# Designing a minibinder against a DUF4325 protein

The target is a DUF4325 domain-containing protein from Gammaproteobacteria, possibly just one domain of it.

Target sequence: MNSHKTIPVTTEFHPRPKGRYAKDAPGCEKSSGEVFRKQCLVPALREFDSVLVDLTGYNRYGRSFLDEAFGGLISREHFTKAELDKKLTVKHDDVESFISIINERIISAEENRLKE

The site combines loops carrying Arg16, Lys18, Arg20, Asp24, Ala25 and Arg60 with helical residues such as Arg63 and Ser64. The binder has 67 residues and meets it with two helices.

Starting binder: PPPLSPPERELREAMIAILIRMIDRVQDRIFDAEERVRRGEAPDDGETRDDRRMLEFLFRLLIRLEQ

Predicted starting complex, target first:
Amino acid sequence: MNSHKTIPVTTEFHPRPKGRYAKDAPGCEKSSGEVFRKQCLVPALREFDSVLVDLTGYNRYGRSFLDEAFGGLISREHFTKAELDKKLTVKHDDVESFISIINERIISAEENRLKE
Amino acid sequence: PPPLSPPERELREAMIAILIRMIDRVQDRIFDAEERVRRGEAPDDGETRDDRRMLEFLFRLLIRLEQ
């Protein structure tokens, strides 16, 4: 049995995600990569066999948001890249470079994890 | 208040894009400095304080421009 979850980020989390940490500025307690990871990504990845994160609807994600949300799955939450390859898919219908950034940050976090 | 003209909207969008790049650069500096501290490669001496103040300022500008 395969359970799955789709997370439309701009409607389920925040219409204009920004910031790395909740404390970065007023509003980041609701919009940041740290908060998205803790409130949306980790619960979904633990509960479902597969998770699709749909970034479509906002074209101004910062590298720090993407790194903290997705790289942080490995560096902060201790997932492995092998687990994420099996469970996590990310898309953006309009901007492919966000996917490239996310993949790079996941690879970098995995390399750092293996050096521990 | 009157709506922005097309040149004014273009300027606003350009300013937003610049702010996002500046925020990313400042956040990268903070992240790299804090990771060195976390790994034991540098002392935790508050050297990112000015960058964190800059970050708050840049975010306030960005939020205002996006209204």

All structures and outcomes here are computed, and none has been checked by experiment. Each mutant is compared with the incumbent, the best design so far. Substitutions are always in the binder.

## Contacts on the two helices

What happens with arginine in place of Glu56 and glutamate in place of Phe59? The predicted effect is strongly negative, and no reliable pose emerges. Glu56 only grazes the target's Asp24, whereas Phe59 rests against its Lys18, Gly19, Asp24, Ala25 and Cys28. Losing that broad ring contact is the likelier cause, though the substitutions are not separated.

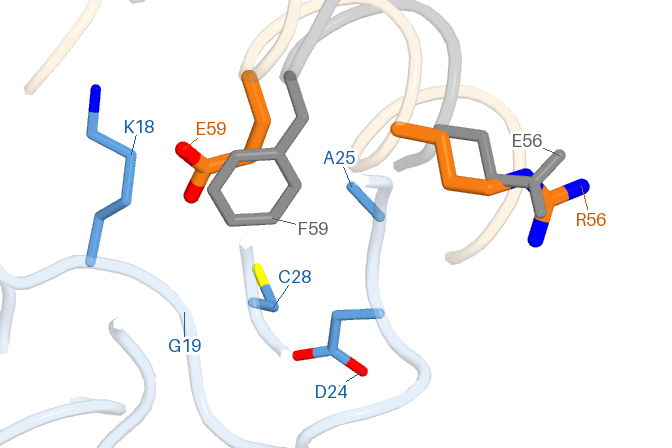
Glu59 and Arg56 near the target's Lys18, Asp24 and Ala25, with old side chains gray, new ones orange and target residues blue. Only one of the repeated predictions is pictured each time, with dashes for its possible hydrogen bonds; the discussion ignores those that don't recur across predictions.

How about leucine in place of Glu13 and lysine in place of Glu35? The predicted effect is negative, with placement again uncertain. These glutamates form salt bridges with the target's Arg60 and Arg76, respectively. Leucine cannot pair with arginine and lysine would repel it, so either could be responsible.

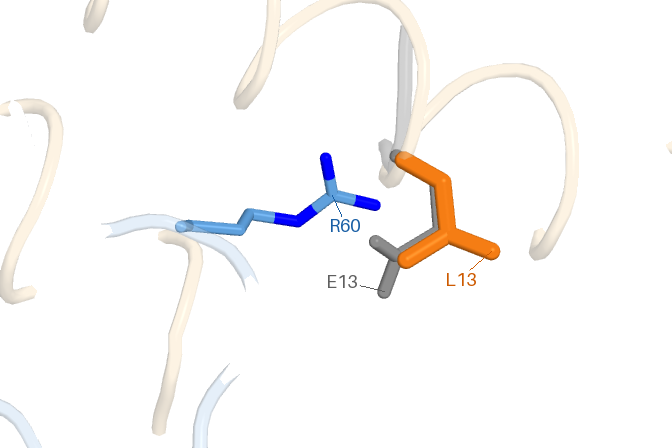
Leucine in place of Glu13, beside the target's Arg60.

## The middle of the first helix

What comes of glutamate in place of Asp24 and glycine in place of Arg60? The predicted effect is positive, and this mutant becomes the incumbent. The binder's Asp24 lies against the target's Gly62 and Arg63, hydrogen bonding to the Arg63 backbone. The longer glutamate keeps the packing and bonds to both the backbone and side chain of the target's Ser64. Position 60 has no steady contact either way, so the extra reach may matter, but glycine could help indirectly.

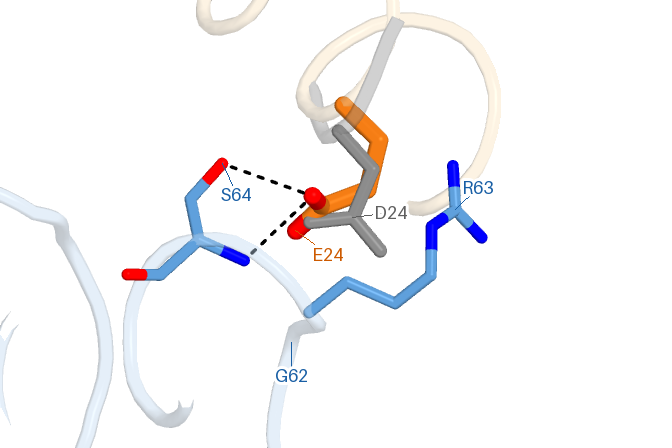
Glutamate in place of Asp24, with the target's Gly62, Arg63 and Ser64.

And isoleucine in place of Glu13, with histidine in place of Glu24? Here the predicted effect is large and negative, leaving no dependable pose. The mutant removes two carboxylates, one paired with the target's Arg60 and one bonded to its Ser64. Their separate costs are unknown.

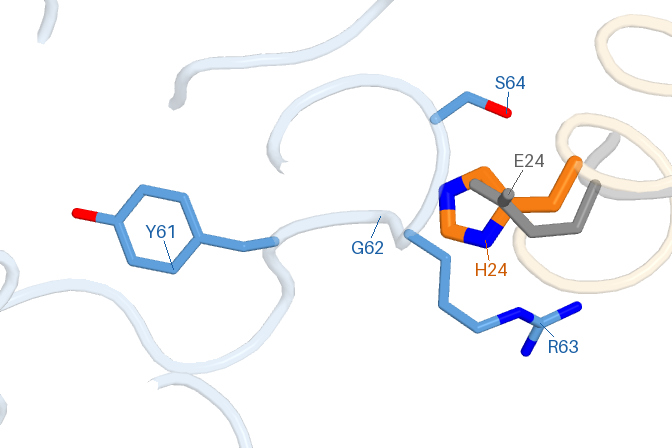
Histidine in place of Glu24, laid onto the earlier pose near the target's Gly62, Arg63 and Ser64.

What does aspartate in place of Ala17 do? Its predicted effect is positive, and it is carried forward. Alanine has no lasting contact, while aspartate forms a salt bridge with the target's Arg60. That pairing probably outweighs the loss of a hydrogen bond between the binder's Gln27 and the target's Ser64.

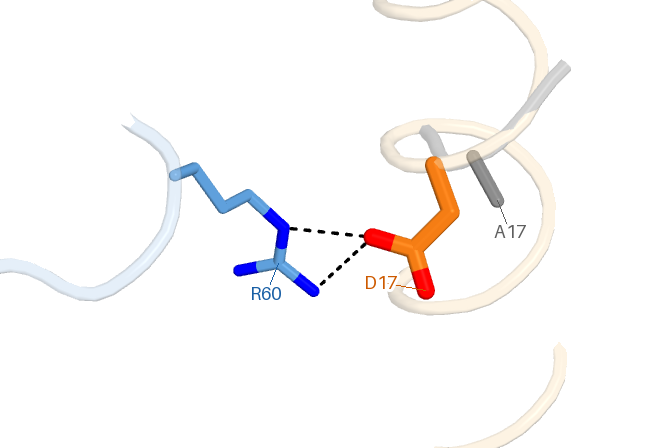
Aspartate in place of Ala17, beside the target's Arg60.

What follows from aspartate in place of Glu24, tyrosine in place of Phe31 and alanine in place of Arg49? Together they have a negative predicted effect. The shorter acid keeps backbone hydrogen bonds to the target's Arg63 and Ser64 but loses the Ser64 side chain. Tyr31 touches the target's Arg20 as phenylalanine does, and position 49 has no steady partner. The lost bond is a plausible but unisolated cause.

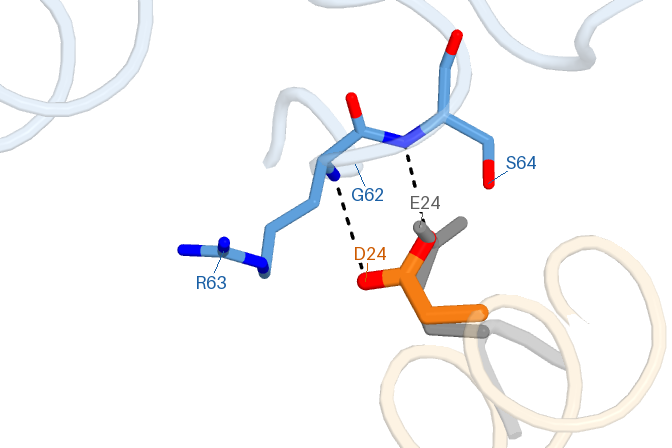
Aspartate in place of Glu24, with the target's Gly62, Arg63 and Ser64.

How does histidine in place of Phe31 fare? The predicted effect is negative. Histidine still lies against the target's Arg20 and even adds a hydrogen bond to its Tyr21, so the contacts do not explain the decline.

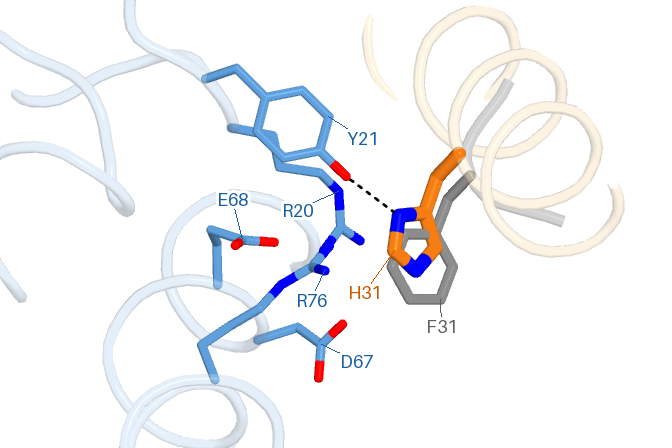
Histidine in place of Phe31, near the target's Arg20 and Tyr21.

What about leucine in place of Asp17? This substitution has a negative predicted effect. The salt bridge to the target's Arg60 disappears, and leucine finds no steady partner. Since alanine also trails aspartate, charge seems more useful here than bulk.

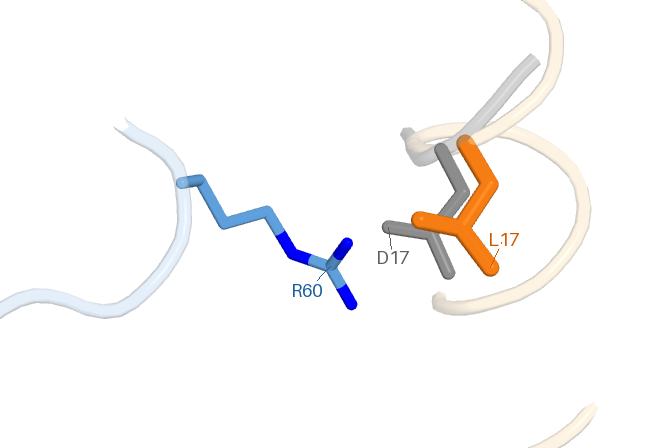
Leucine in place of Asp17, beside the target's Arg60.

What results from arginine in place of Ala14 and tyrosine in place of Gln27? The predicted effect is positive, and both enter the incumbent. Glutamine hydrogen bonds to the target's Asp24 and touches its Ser64. Tyrosine keeps those contacts, spreads over the target's Gly19 and Arg20, and bonds to the Arg20 backbone, while the binder's Phe31 leaves Arg20. Position 14 has no steady contact, so the broader ring is the likelier contributor, though it is not tested alone.

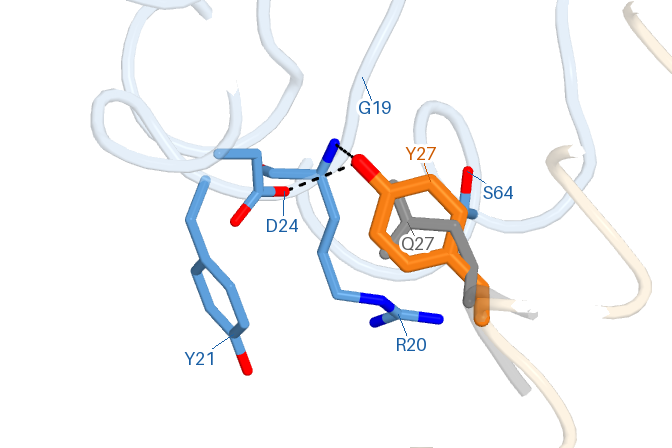
Tyrosine in place of Gln27, among the target's Gly19, Arg20, Asp24 and Ser64.

What if glutamate stands in place of Asp17 and lysine in place of Glu24? The predicted effect is sharply negative, and the binder has no convincing placement. Glutamate retains the charge that pairs with the target's Arg60, but lysine cannot accept the backbone hydrogen bonds from its Arg63 and Ser64. The charge reversal is therefore the stronger suspect.

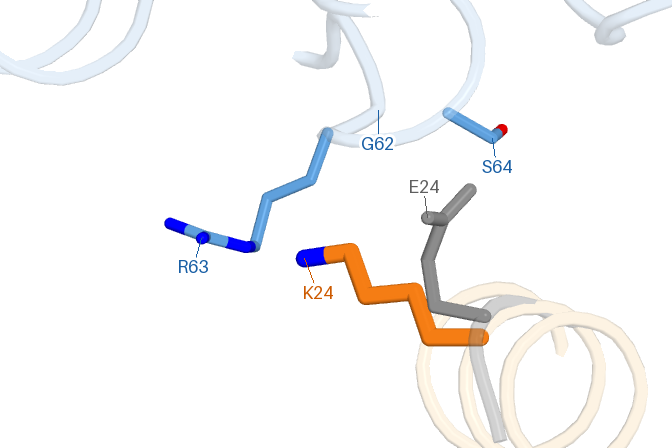
Lysine in place of Glu24, laid onto the earlier pose by the target's Gly62, Arg63 and Ser64.

## The second helix

How do phenylalanine in place of Glu56 and glutamate in place of Phe59 compare with the incumbent? Their predicted effect is strongly negative. Phe56 adds the target's Pro26 to an existing Ala25 contact, but Glu59 keeps only its Lys18 and Ala25, losing Gly19 and Cys28. The binder's Leu62 and Glu66 also lose their contacts with Lys18. A ring at 56 apparently cannot replace the one at 59.

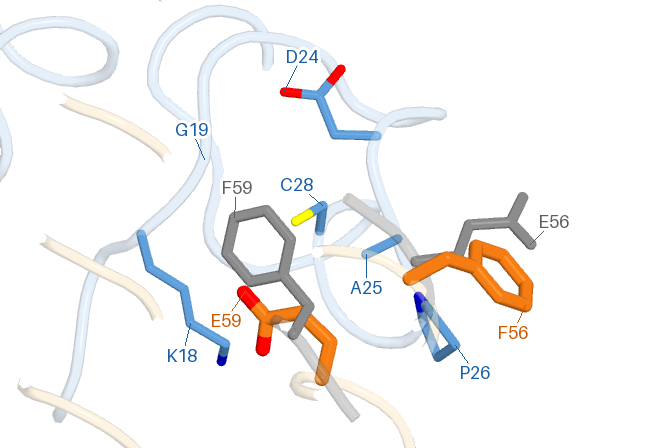
Glu59 and Phe56 near the target's Lys18, Ala25, Pro26 and Cys28.

What about histidine alone in place of Phe59? The predicted effect is negative. Of the target's Lys18, Gly19, Ala25 and Cys28, histidine touches only Ala25. Alongside the glutamate mutants, this suggests that the patch suits a large nonpolar side chain.

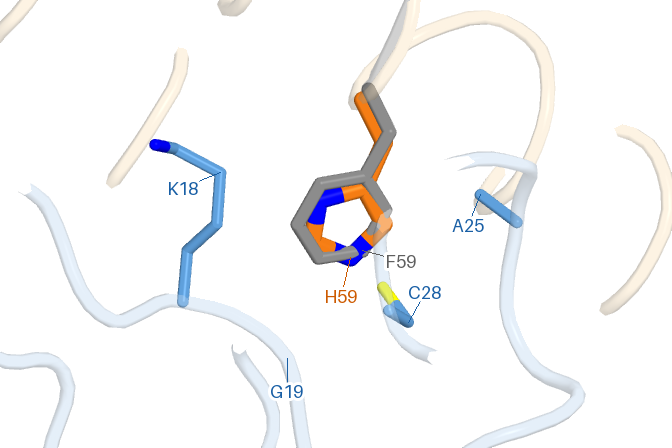
Histidine in place of Phe59, with the target's Lys18, Gly19, Ala25 and Cys28.

## Along the target's loops

What changes with glutamine in place of Glu13? The predicted effect turns out negative. Glutamine still touches the target's Arg60 but cannot form the salt bridge. The two side chains are similar in shape, which points to charge as the useful feature.

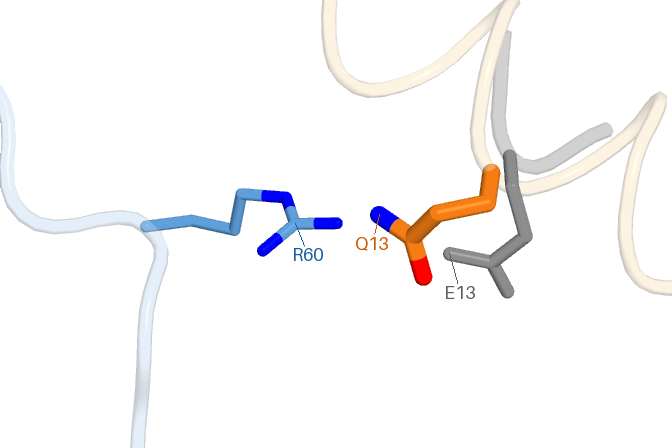
Glutamine in place of Glu13, beside the target's Arg60.

What happens with alanine in place of Glu10, leucine in place of Tyr27 and valine in place of Glu56? The predicted effect is positive, and all three are kept. Leu27 gives up tyrosine's hydrogen bonds and touches only the target's Gly19. Val56 retains the contact with its Ala25, and position 10 has no steady partner. The pose shifts: the binder's Glu13 and Ile16 move from the target's Arg60 to Arg16, and its Ile20 reaches Lys18. The new seating may explain the gain, but no single substitution can be credited.

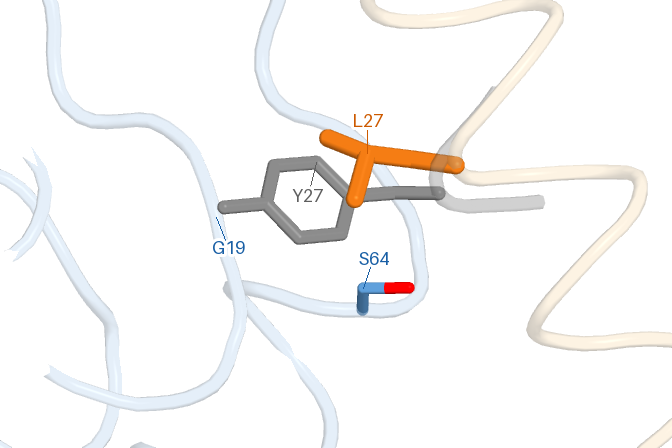
Leucine in place of Tyr27 near the target's Gly19 and Ser64, with the old binder laid onto the new pose.

And arginine in place of Glu24, with isoleucine in place of Leu55? The predicted effect is heavily negative, with no trustworthy pose. Glu24 now only brushes the target's Lys18, Arg60 and Gly62, and Leu55 its Asp24 and Ala25. Arginine could be repelled by those basic neighbors, although isoleucine may contribute too.

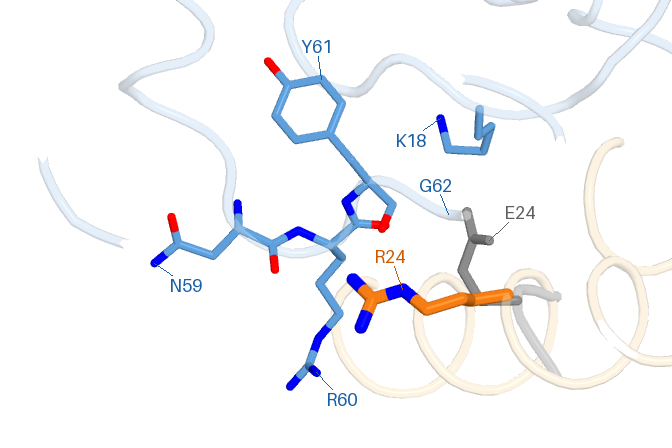
Arginine in place of Glu24, laid onto the earlier pose near the target's Lys18, Arg60 and Gly62.

What comes of tryptophan in place of Arg21 and glutamate in place of Leu62? The predicted effect is negative. Arg21 touches the target's Arg60 despite their like charges, whereas tryptophan has no steady contact. Glu62 trades packing against the target's Lys18 for a salt bridge. These sound like useful trades, but the binder's Glu13 and Ile16 slide back from the target's Arg16 to Arg60, which may cost more.

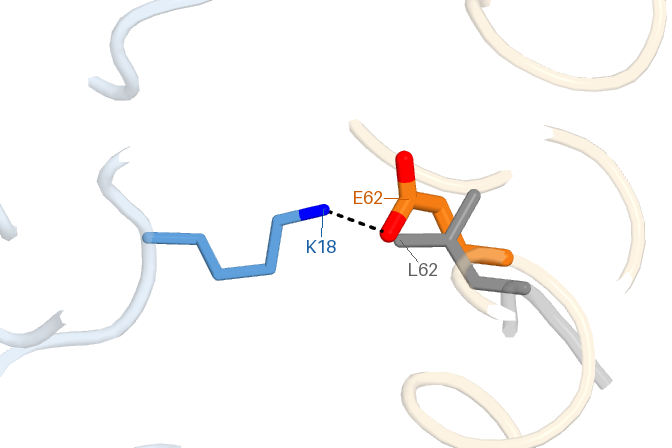
Glutamate in place of Leu62 beside the target's Lys18, with the old binder laid onto the new pose.

How does glutamate in place of Leu55 fare? Its predicted effect is large and negative. Leucine only skims the target's Asp24 and Ala25, but glutamate presses a like charge against Asp24. Repulsion probably drives the accompanying shift, which breaks the first helix's contacts with the target's Arg16 and Lys18.

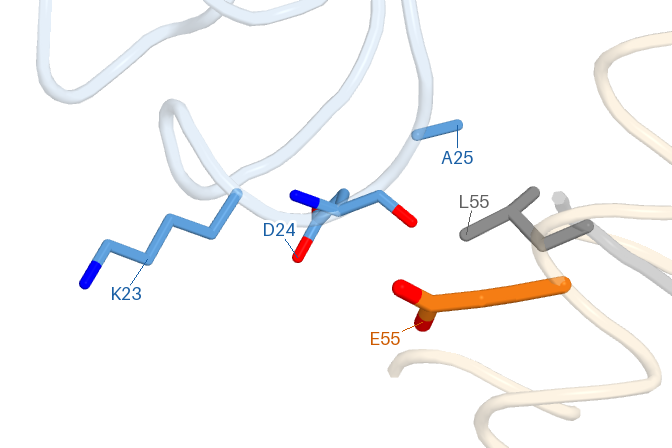
Glutamate in place of Leu55, near the target's Lys23, Asp24 and Ala25.

## What the target wants

The best design carries Ala10, Arg14, Asp17, Glu24, Leu27, Val56 and Gly60. It is predicted to be far better than the start, with a confidently modelled interface.

Final binder: PPPLSPPERALRERMIDILIRMIERVLDRIFDAEERVRRGEAPDDGETRDDRRMLVFLFGLLIRLEQ

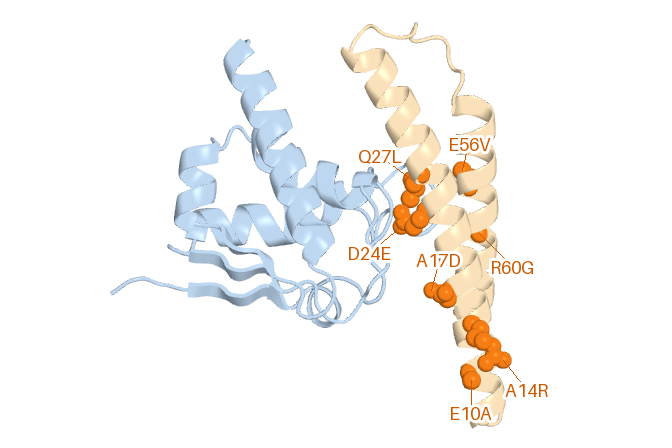
The final complex, with the target pale blue, the binder pale orange and side chains that differ from the start as orange spheres.

The predictions favor acids facing the target's arginines. The binder's Glu13 and Glu66 pair with Arg16, and Asp17 with Arg60, with single substitutions supporting the charges at 13 and 17. In the final model, the binder's Asp28 and Asp32 also pair with Arg63, Glu34 with Arg20, and Glu35 with Arg105.

They also favor nonpolar packing. The binder's Phe59 covers the target's Lys18, Ala25, Pro26 and Cys28, flanked by Val56, Leu62 and Ile63. On the first helix, Ile16, Ile20 and Leu27 lie along the target's loops, and Phe31 meets its Arg63, Asp67 and Arg105.

The predictions argue against polar residues at binder position 59, histidine at 31 and an acid at 55. Histidine, lysine and arginine at 24 also look unfavorable, though each is tested only alongside another substitution.